The target is a DUF952 domain-containing protein from Exiguobacterium.

Target sequence: MEPVIKIMTEAEYMIALSRGEINEPSLQSEGTIKCCTPQQIGKVVKKSYPGEAVVLVSLHVNRLGQLLHYELDEDGERYPHVYSAIPMTSVKQVQPYGSRDNGTVTYFAFERM

Starting binder sequence: SEEEREEKEAARMEKVLMALFKNLKPEEVVPMVGRVVKELGISAKKIRRLIKDHKKLKKKYPKKKDVFKKLIKRLKKVLKEAEEEEAQ

Backbone model:
């Protein structure tokens, strides 16, 4: 199955961990949480998180079930969207993005890379 | 330089902590920080550096002195566990 990745800042991830779920304003305003595929990570980080340290949150796709839908975006690509808050039990793996390539490492969350 | 890298990392940690305090109660932040540091398996060396940086932040934010004292105490507990694990 194709991997589904939620990109988050360190703070966003830690807040989600404390609350037990990933929930963001887009769920209330648009009805979904937008995610991406591995091939889309670079584009999303550049567009939505310029200059920020982010984590790649891999999801258990089978646990998302019928809440996961791929939708066509304005850029001509289809992106996975989740139609609910994502419980932390649906998180498969968390890893930093870009710390190997640009030397950006936080002491707080990502040394295990 | 190593000093510049350490300063960038400390500033980044400070930014993360301030965002946490803005969104969570202090009593939620302390155990969550300890949990994350332990779960990510951060080395004893790295935890010592985190403690050093949190002591600096305690001085910088006197109104949060008690919260930082609790954070440092929690990090020292995790440090002791990491040191014992690495000795084996």
């Amino acid at each position: 199955m194709e991997p589904v990745i939620k990109i988050m800042t360190e703070a966003e991830y830690m807040i989600a961990l404390s609350r037990g779920e990933i929930n963001e304003p887009s769920l209330q305003s648009e009805g979904t949480i937008k995610c991406c595929t591995p091939q889309q990570i670079g584009k999303v980080v550049k567009k939505s998180y310029p200059g920020e340290a982010v984590v790649l949150v891999s999801l258990h796709v089978n646990r998302l079930g019928q809440l996961l839908h791929y939708e066509l975006d304005e850029d001509g690509e289809r992106y996975p969207h989740v139609y609910s808050a994502i419980p932390m039990t649906s998180v498969k793996q968390v890893q930093p993005y870009g710390s190997r390539d640009n030397g950006t490492v936080t002491y707080f969350a990502f040394e295990r890379m | 330089s190593e000093e510049e890298r350490e300063e960038k990392e400390a500033a980044r940690m400070e930014k993360v902590l301030m965002a946490l305090f803005k969104n969570l109660k202090p009593e939620e932040v302390v155990p969550m920080v300890g949990r994350v540091v332990k779960e990510l398996g951060i080395s004893a060396k790295k935890i010592r550096r985190l403690i050093k940086d949190h002591k600096k932040l305690k001085k910088k934010y006197p109104k949060k002195k008690d919260v930082f004292k609790k954070l440092i105490k929690r990090l020292k507990k995790v440090l002791k566990e990491a040191e014992e694990e690495e000795a084996q």

Every structure and outcome here is a model's prediction, not an experimental measurement.

The first trial gives the binder tryptophan in place of Val33 and phenylalanine in place of Ile42. Next to the starting design, our first baseline, the variant is predicted to bind worse. The model cannot place either binder reliably on the target, so contacts offer no explanation.

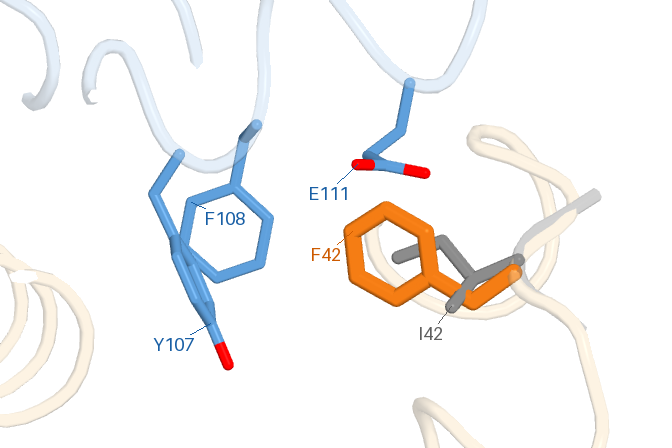
Position 42 near target Tyr107, Phe108 and Glu111, with the old isoleucine overlaid in gray, the new phenylalanine in orange and target residues in blue. These views use one predicted model apiece and draw its polar contacts as dashes; some don't hold up in repeat predictions, and the text doesn't count them.

Trial 2 puts alanine in place of Glu9 and histidine in place of Leu20, both in the binder's first helix. As a result, predicted affinity decreases. With no trustworthy binding mode before or after, neither mutation can be singled out.

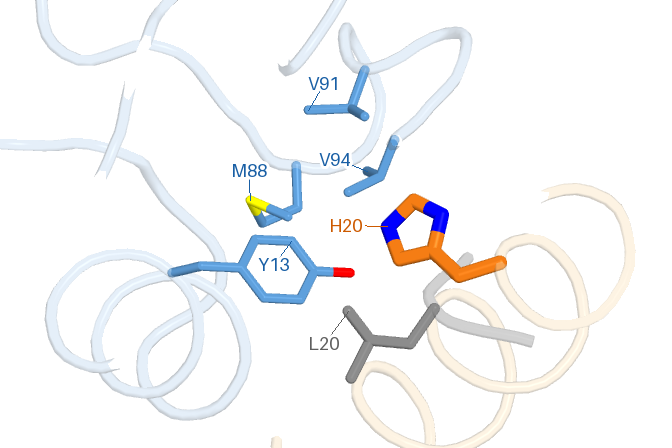
Histidine and the overlaid Leu20, near target Tyr13, Met88, Val91 and Val94.

Trial 3 tries glutamine in place of Ser43, in a binder loop. Taken alone, this variant may well bind as tightly as the baseline, going by the prediction. The longer side chain rests against target Met113, but that brings no clear gain and the baseline stays.

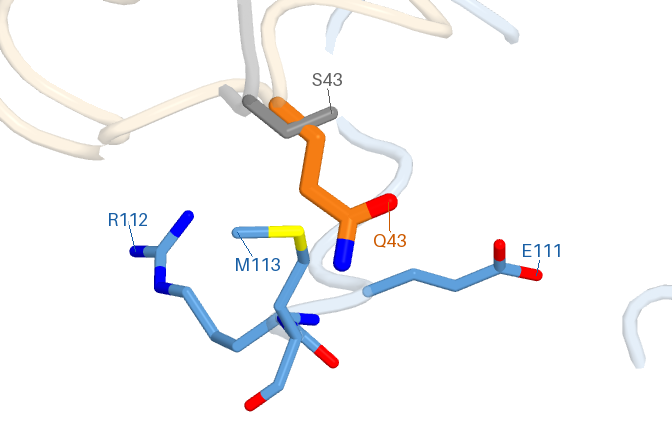
Glutamine in place of Ser43, beside target Glu111, Arg112 and Met113.

Trial 4 has alanine in place of Arg35, in the binder's second helix. Per the model, this probably impairs recognition of the target. A positive charge is gone, but neither design docks convincingly enough to show why that matters.

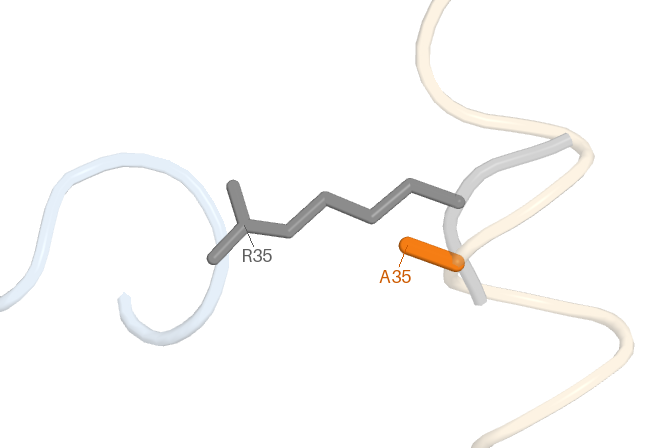
Alanine and the overlaid Arg35, with no target residue nearby.

Trial 5 moves to the binder's third helix, with leucine in place of Lys46 and valine in place of Leu50. When these enter the baseline, predicted binding declines. The binder's placement stays uncertain, and so does the cause.

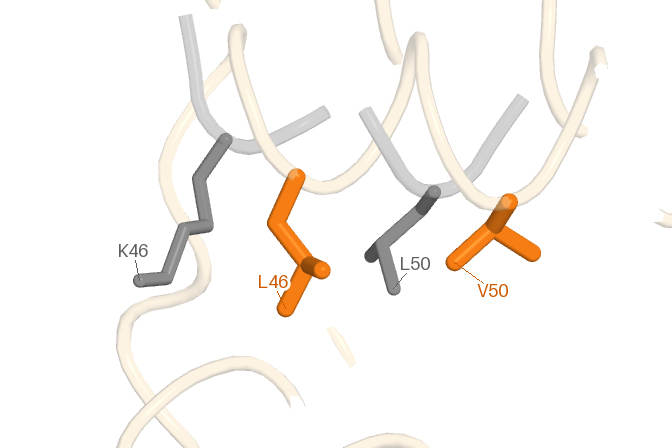
Leu46 and Val50 with the old side chains overlaid and no target residue nearby.

Trial 6 uses methionine in place of the binder's Leu20. Following this mutation, modelled binding is reduced. The swap keeps a hydrophobic side chain, but again there is no dependable interface to interpret.

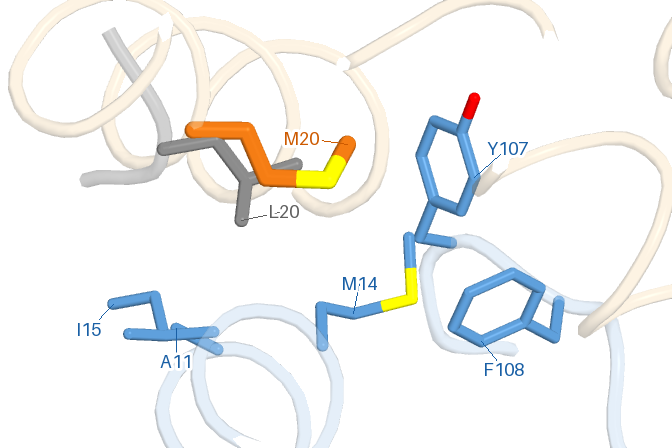
Methionine in place of Leu20, near target Ala11, Met14, Ile15 and Tyr107.

Trial 7 puts glutamate in place of Asn23, in the binder's first helix. Next to the baseline, this variant is predicted to bind better. The model now finds a credible binding mode, with Glu23 against Ile15 on a target helix. The longer side chain may help settle the two helices together. This becomes the baseline.

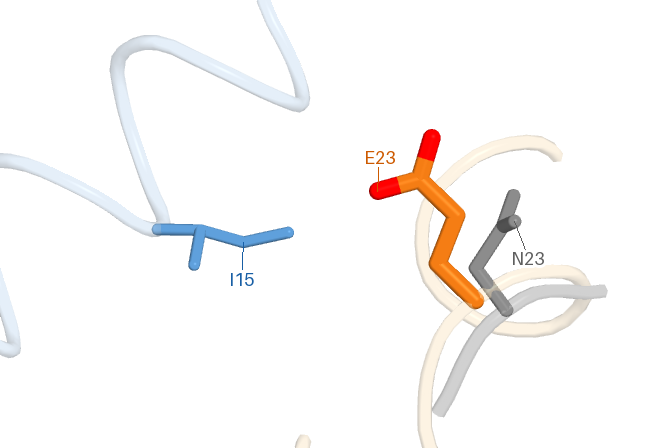
Glutamate and the overlaid Asn23, beside target Ile15.

Trial 8 tries glutamate in place of the binder's Leu20. As a result, predicted affinity falls sharply. The leucine sits against target Ala11, Met14 and Ile15, and with glutamate the binder no longer docks reliably. Burying a charge against this nonpolar patch is probably costly.

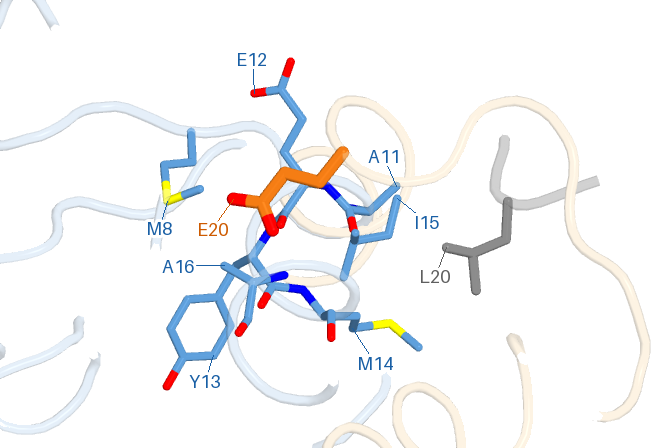
Glutamate at position 20, overlaid on the baseline complex near target Ala11, Met14 and Ile15.

Trial 9 changes the binder's second helix, with glutamine in place of Glu28 and glycine in place of Leu40. Together, they may well tighten binding, according to the model. Position 28 had no consistent partner and now grazes target Ser18, while position 40 trades packing against target Phe108 for a light touch on Ala109.

Other contacts shift too. Binder Glu23 forms a salt bridge with target Arg19, and binder Met32 leaves target Ser18. The binder's Arg12 moves from the target's Thr106 to its Gly103, and binder Met13 takes over at Thr106. The gain may come from this wider resettling, and both mutations carry forward.

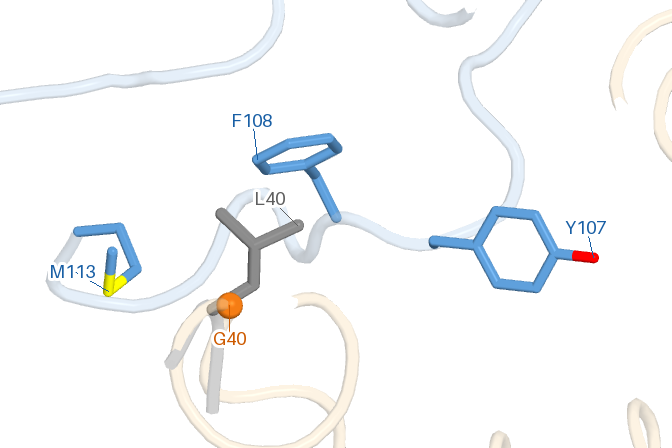
Glycine and the overlaid Leu40, near target Tyr107, Phe108 and Met113.

Trial 10 gives the binder lysine in place of Val16 and methionine in place of Leu50. Per the model, the pair probably impairs recognition severely. Val16 nestles among target Glu10, Ala11 and Tyr107, Leu50 only brushes target Thr106 and Tyr107, and the variant has no reliable placement. Lysine may be too long for the first site, though the mutations are not tested separately.

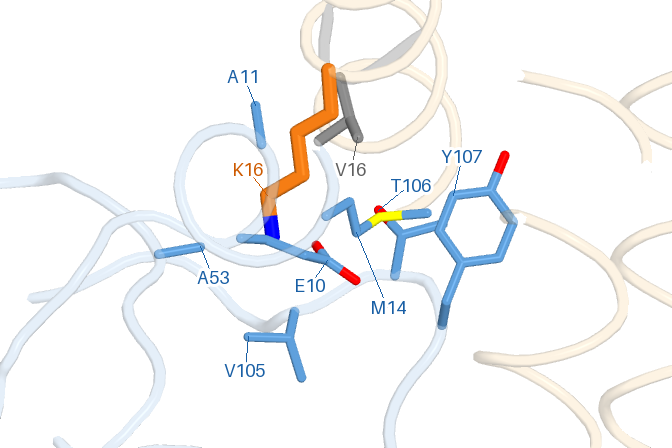
Lysine at position 16, overlaid on the baseline complex near target Glu10, Ala11 and Tyr107.

Trial 11 has lysine in place of Ala19, in the binder's first helix. When it is introduced, predicted binding holds steady. Lysine leans on target Ala11 and Ile15, which alanine only skims, and binder Glu23 gains a backbone hydrogen bond to target Arg19. However, binder Val16 loses target Glu10. These changes may cancel out, and Ala19 stays.

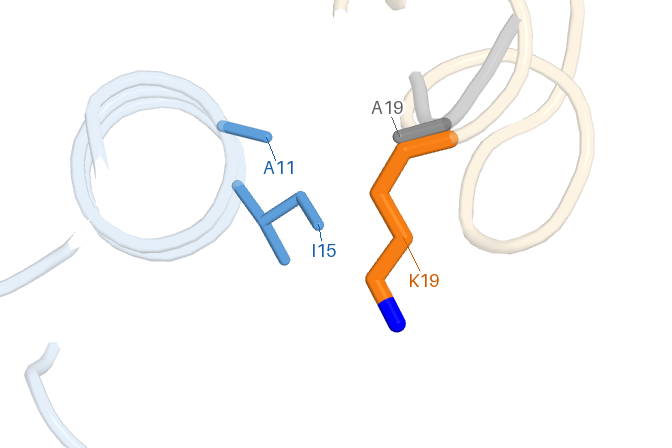
Lysine in place of Ala19, beside target Ala11 and Ile15.

Trial 12 gives the binder glutamine in place of Arg12 and threonine in place of Val16. Following these mutations, modelled binding is enhanced. Position 12 moves from the target's Gly103 to its Ala53 and Thr106. Threonine, shaped much like valine but carrying a hydroxyl, keeps the packing against target Glu10, Ala11 and Tyr107 and adds a hydrogen bond to Glu10. Either change could be responsible, and both join the baseline.

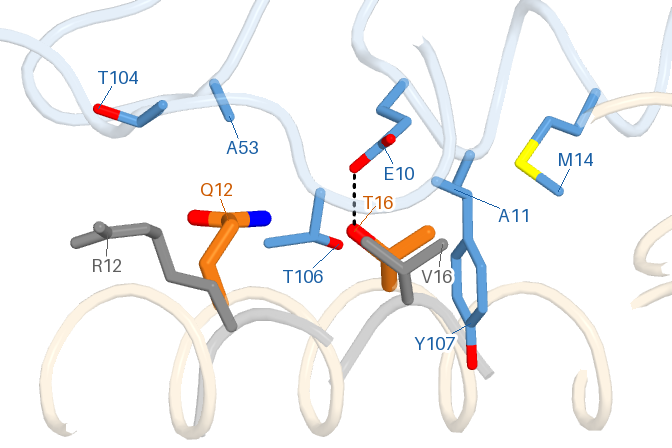
Threonine in place of Val16 and glutamine in place of Arg12, with target Glu10, Ala53, Thr106 and Tyr107.

Trial 13 puts methionine in place of both Leu20 and Glu23 in the binder. Next to the baseline, the variant is expected to bind worse. Met20 still meets target Ala11 and Met14 but loses Ile15. Met23 keeps its contact with Ile15 and the backbone hydrogen bond to target Arg19, but has no charge for the salt bridge. Both losses plausibly contribute, and methionine at 20 was also unfavorable on its own in trial 6.

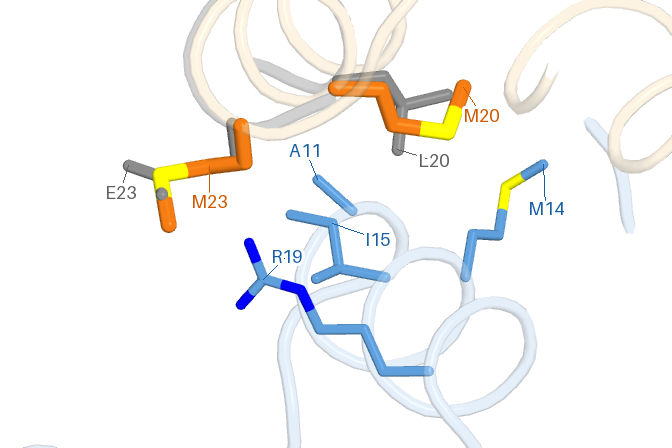
Methionine in place of Leu20 and Glu23, facing target Ala11, Met14, Ile15 and Arg19.

Trial 14 gives the binder phenylalanine in place of Ile42 and histidine in place of Tyr61, both in loops. As a result, predicted affinity increases. Isoleucine reaches only target Ala109, whereas the aromatic ring also meets Tyr107 and Phe108. Position 61 has no lasting target contact either way. Elsewhere, binder Glu9 and Leu17 pick up target Thr104 and Tyr107 respectively, while binder Val36 loses target Met14.

The ring is the likelier contributor, though it is not isolated here. Its different showing in trial 1 came alongside Trp33, in a binder with no settled placement. Both mutations are kept.

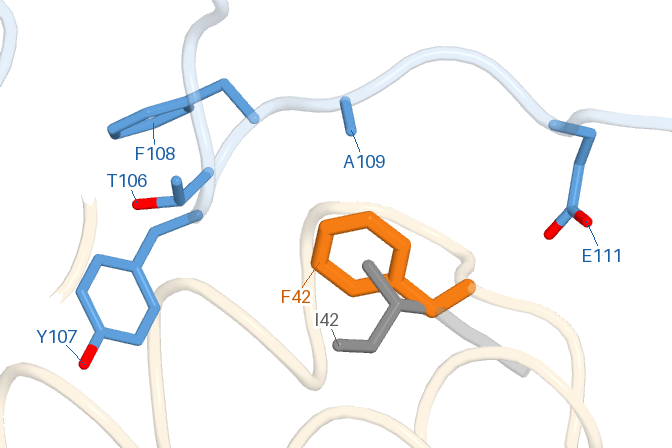
Phenylalanine in place of Ile42, beside target Tyr107, Phe108 and Ala109.

Trial 15 tries lysine in place of Arg48, in the binder's third helix. Taken alone, this variant may well match the baseline in predicted binding. The charge is preserved and neither side chain consistently reaches the target, which fits the neutral result. Arg48 stays.

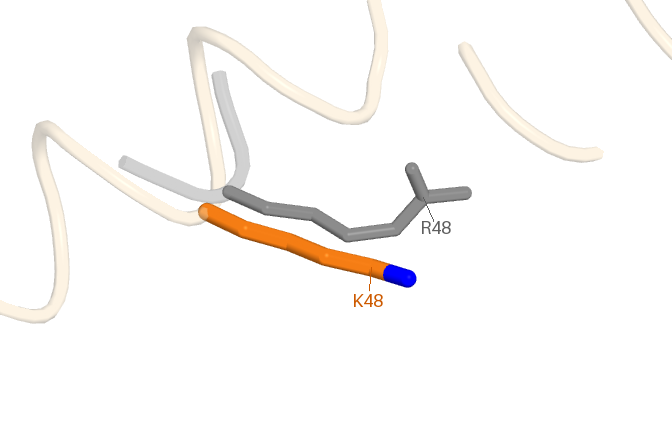
Lysine in place of Arg48, with no target residue nearby.

Trial 16 puts leucine in place of the binder's Phe42. Per the model, this probably weakens recognition. The contacts with target Tyr107, Phe108 and Ala109 disappear, and the binder sits differently on the target. Like isoleucine, leucine is hydrophobic, so the size and flat face of the ring seem to matter. Phe42 stays.

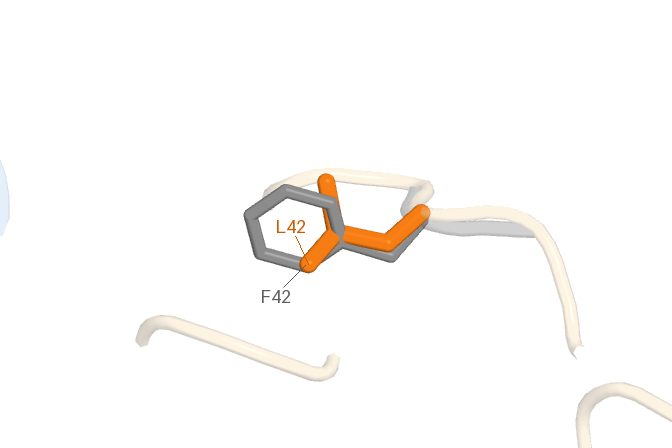
Leucine and the overlaid Phe42, with no target residue nearby.

Trial 17 has phenylalanine in place of the binder's Lys46. When it enters the baseline, predicted binding declines steeply. Lysine has no regular target partner, while the ring gains a contact with target Ala109. Binder Arg5 also ends up close to target Arg100. Repulsion between those positive charges may contribute, but the contacts do not fully explain so large a drop.

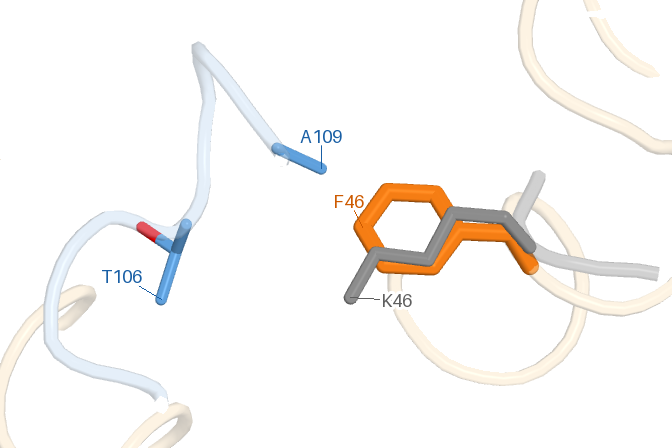
Phenylalanine in place of Lys46, near target Thr106 and Ala109.

Trial 18 uses isoleucine in place of Val36, in the binder's second helix. Following this mutation, modelled binding is enhanced. Valine touches target Tyr107 and Phe108, and isoleucine keeps both while reaching the target's Met14 and Leu17. One extra carbon seems to fill the space between the target's helix and loop. Binder Gln28 also gains a hydrogen bond to target Ser18, while binder Met13 loses target Tyr107. The mutation is kept.

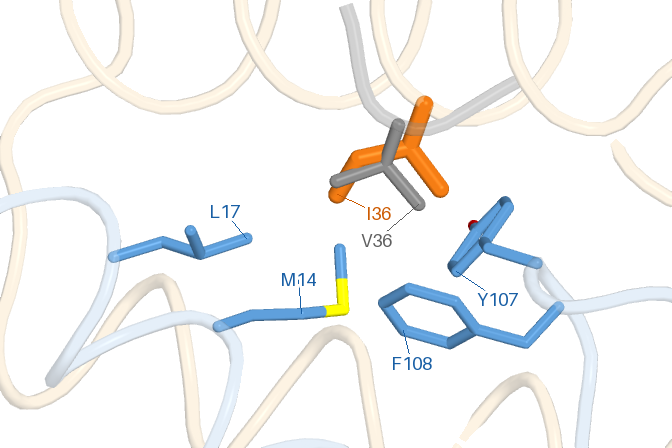
Isoleucine in place of Val36, among target Met14, Leu17, Tyr107 and Phe108.

This is the best design overall, carrying Gln12, Thr16, Glu23, Gln28, Ile36, Gly40, Phe42 and His61. It is predicted to bind far better than the start, and the model is confident in its interface.

Final binder sequence: SEEEREEKEAAQMEKTLMALFKELKPEQVVPMVGRIVKEGGFSAKKIRRLIKDHKKLKKKHPKKKDVFKKLIKRLKKVLKEAEEEEAQ

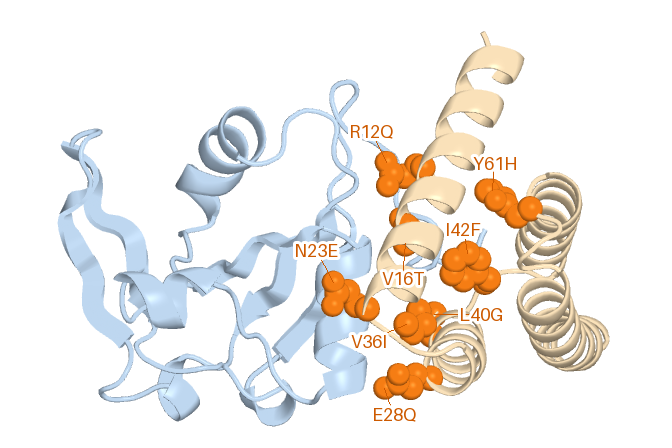
The whole final complex, with the target pale blue, the binder pale orange and side chains that differ from the start as orange spheres.

For this target, the predictions favor a binder that covers both the helix face from Glu10 to Arg19 and the loop around Tyr107. The center wants well-fitted hydrophobic side chains: leucine at binder position 20 against Ala11 and Met14, isoleucine at 36 between helix and loop, and phenylalanine at 42 against Tyr107, Phe108 and Ala109. Binder Leu17, Val33 and His54 also surround target Tyr107, the histidine adding a hydrogen bond. Position 16 appears to suit a compact residue such as threonine, although its hydrogen bond to target Glu10 is not seen in the final model.

Around that center, the predictions favor matched polar partners: binder Glu23 with target Arg19, binder Gln28 with target Ser18, and binder Lys15 with target Glu52. They argue against glutamate or methionine at binder position 20, leucine at 42 and phenylalanine at 46. Less certainly, since these changes came in pairs, they also discourage a long, charged side chain at 16 and the loss of the negative charge at 23.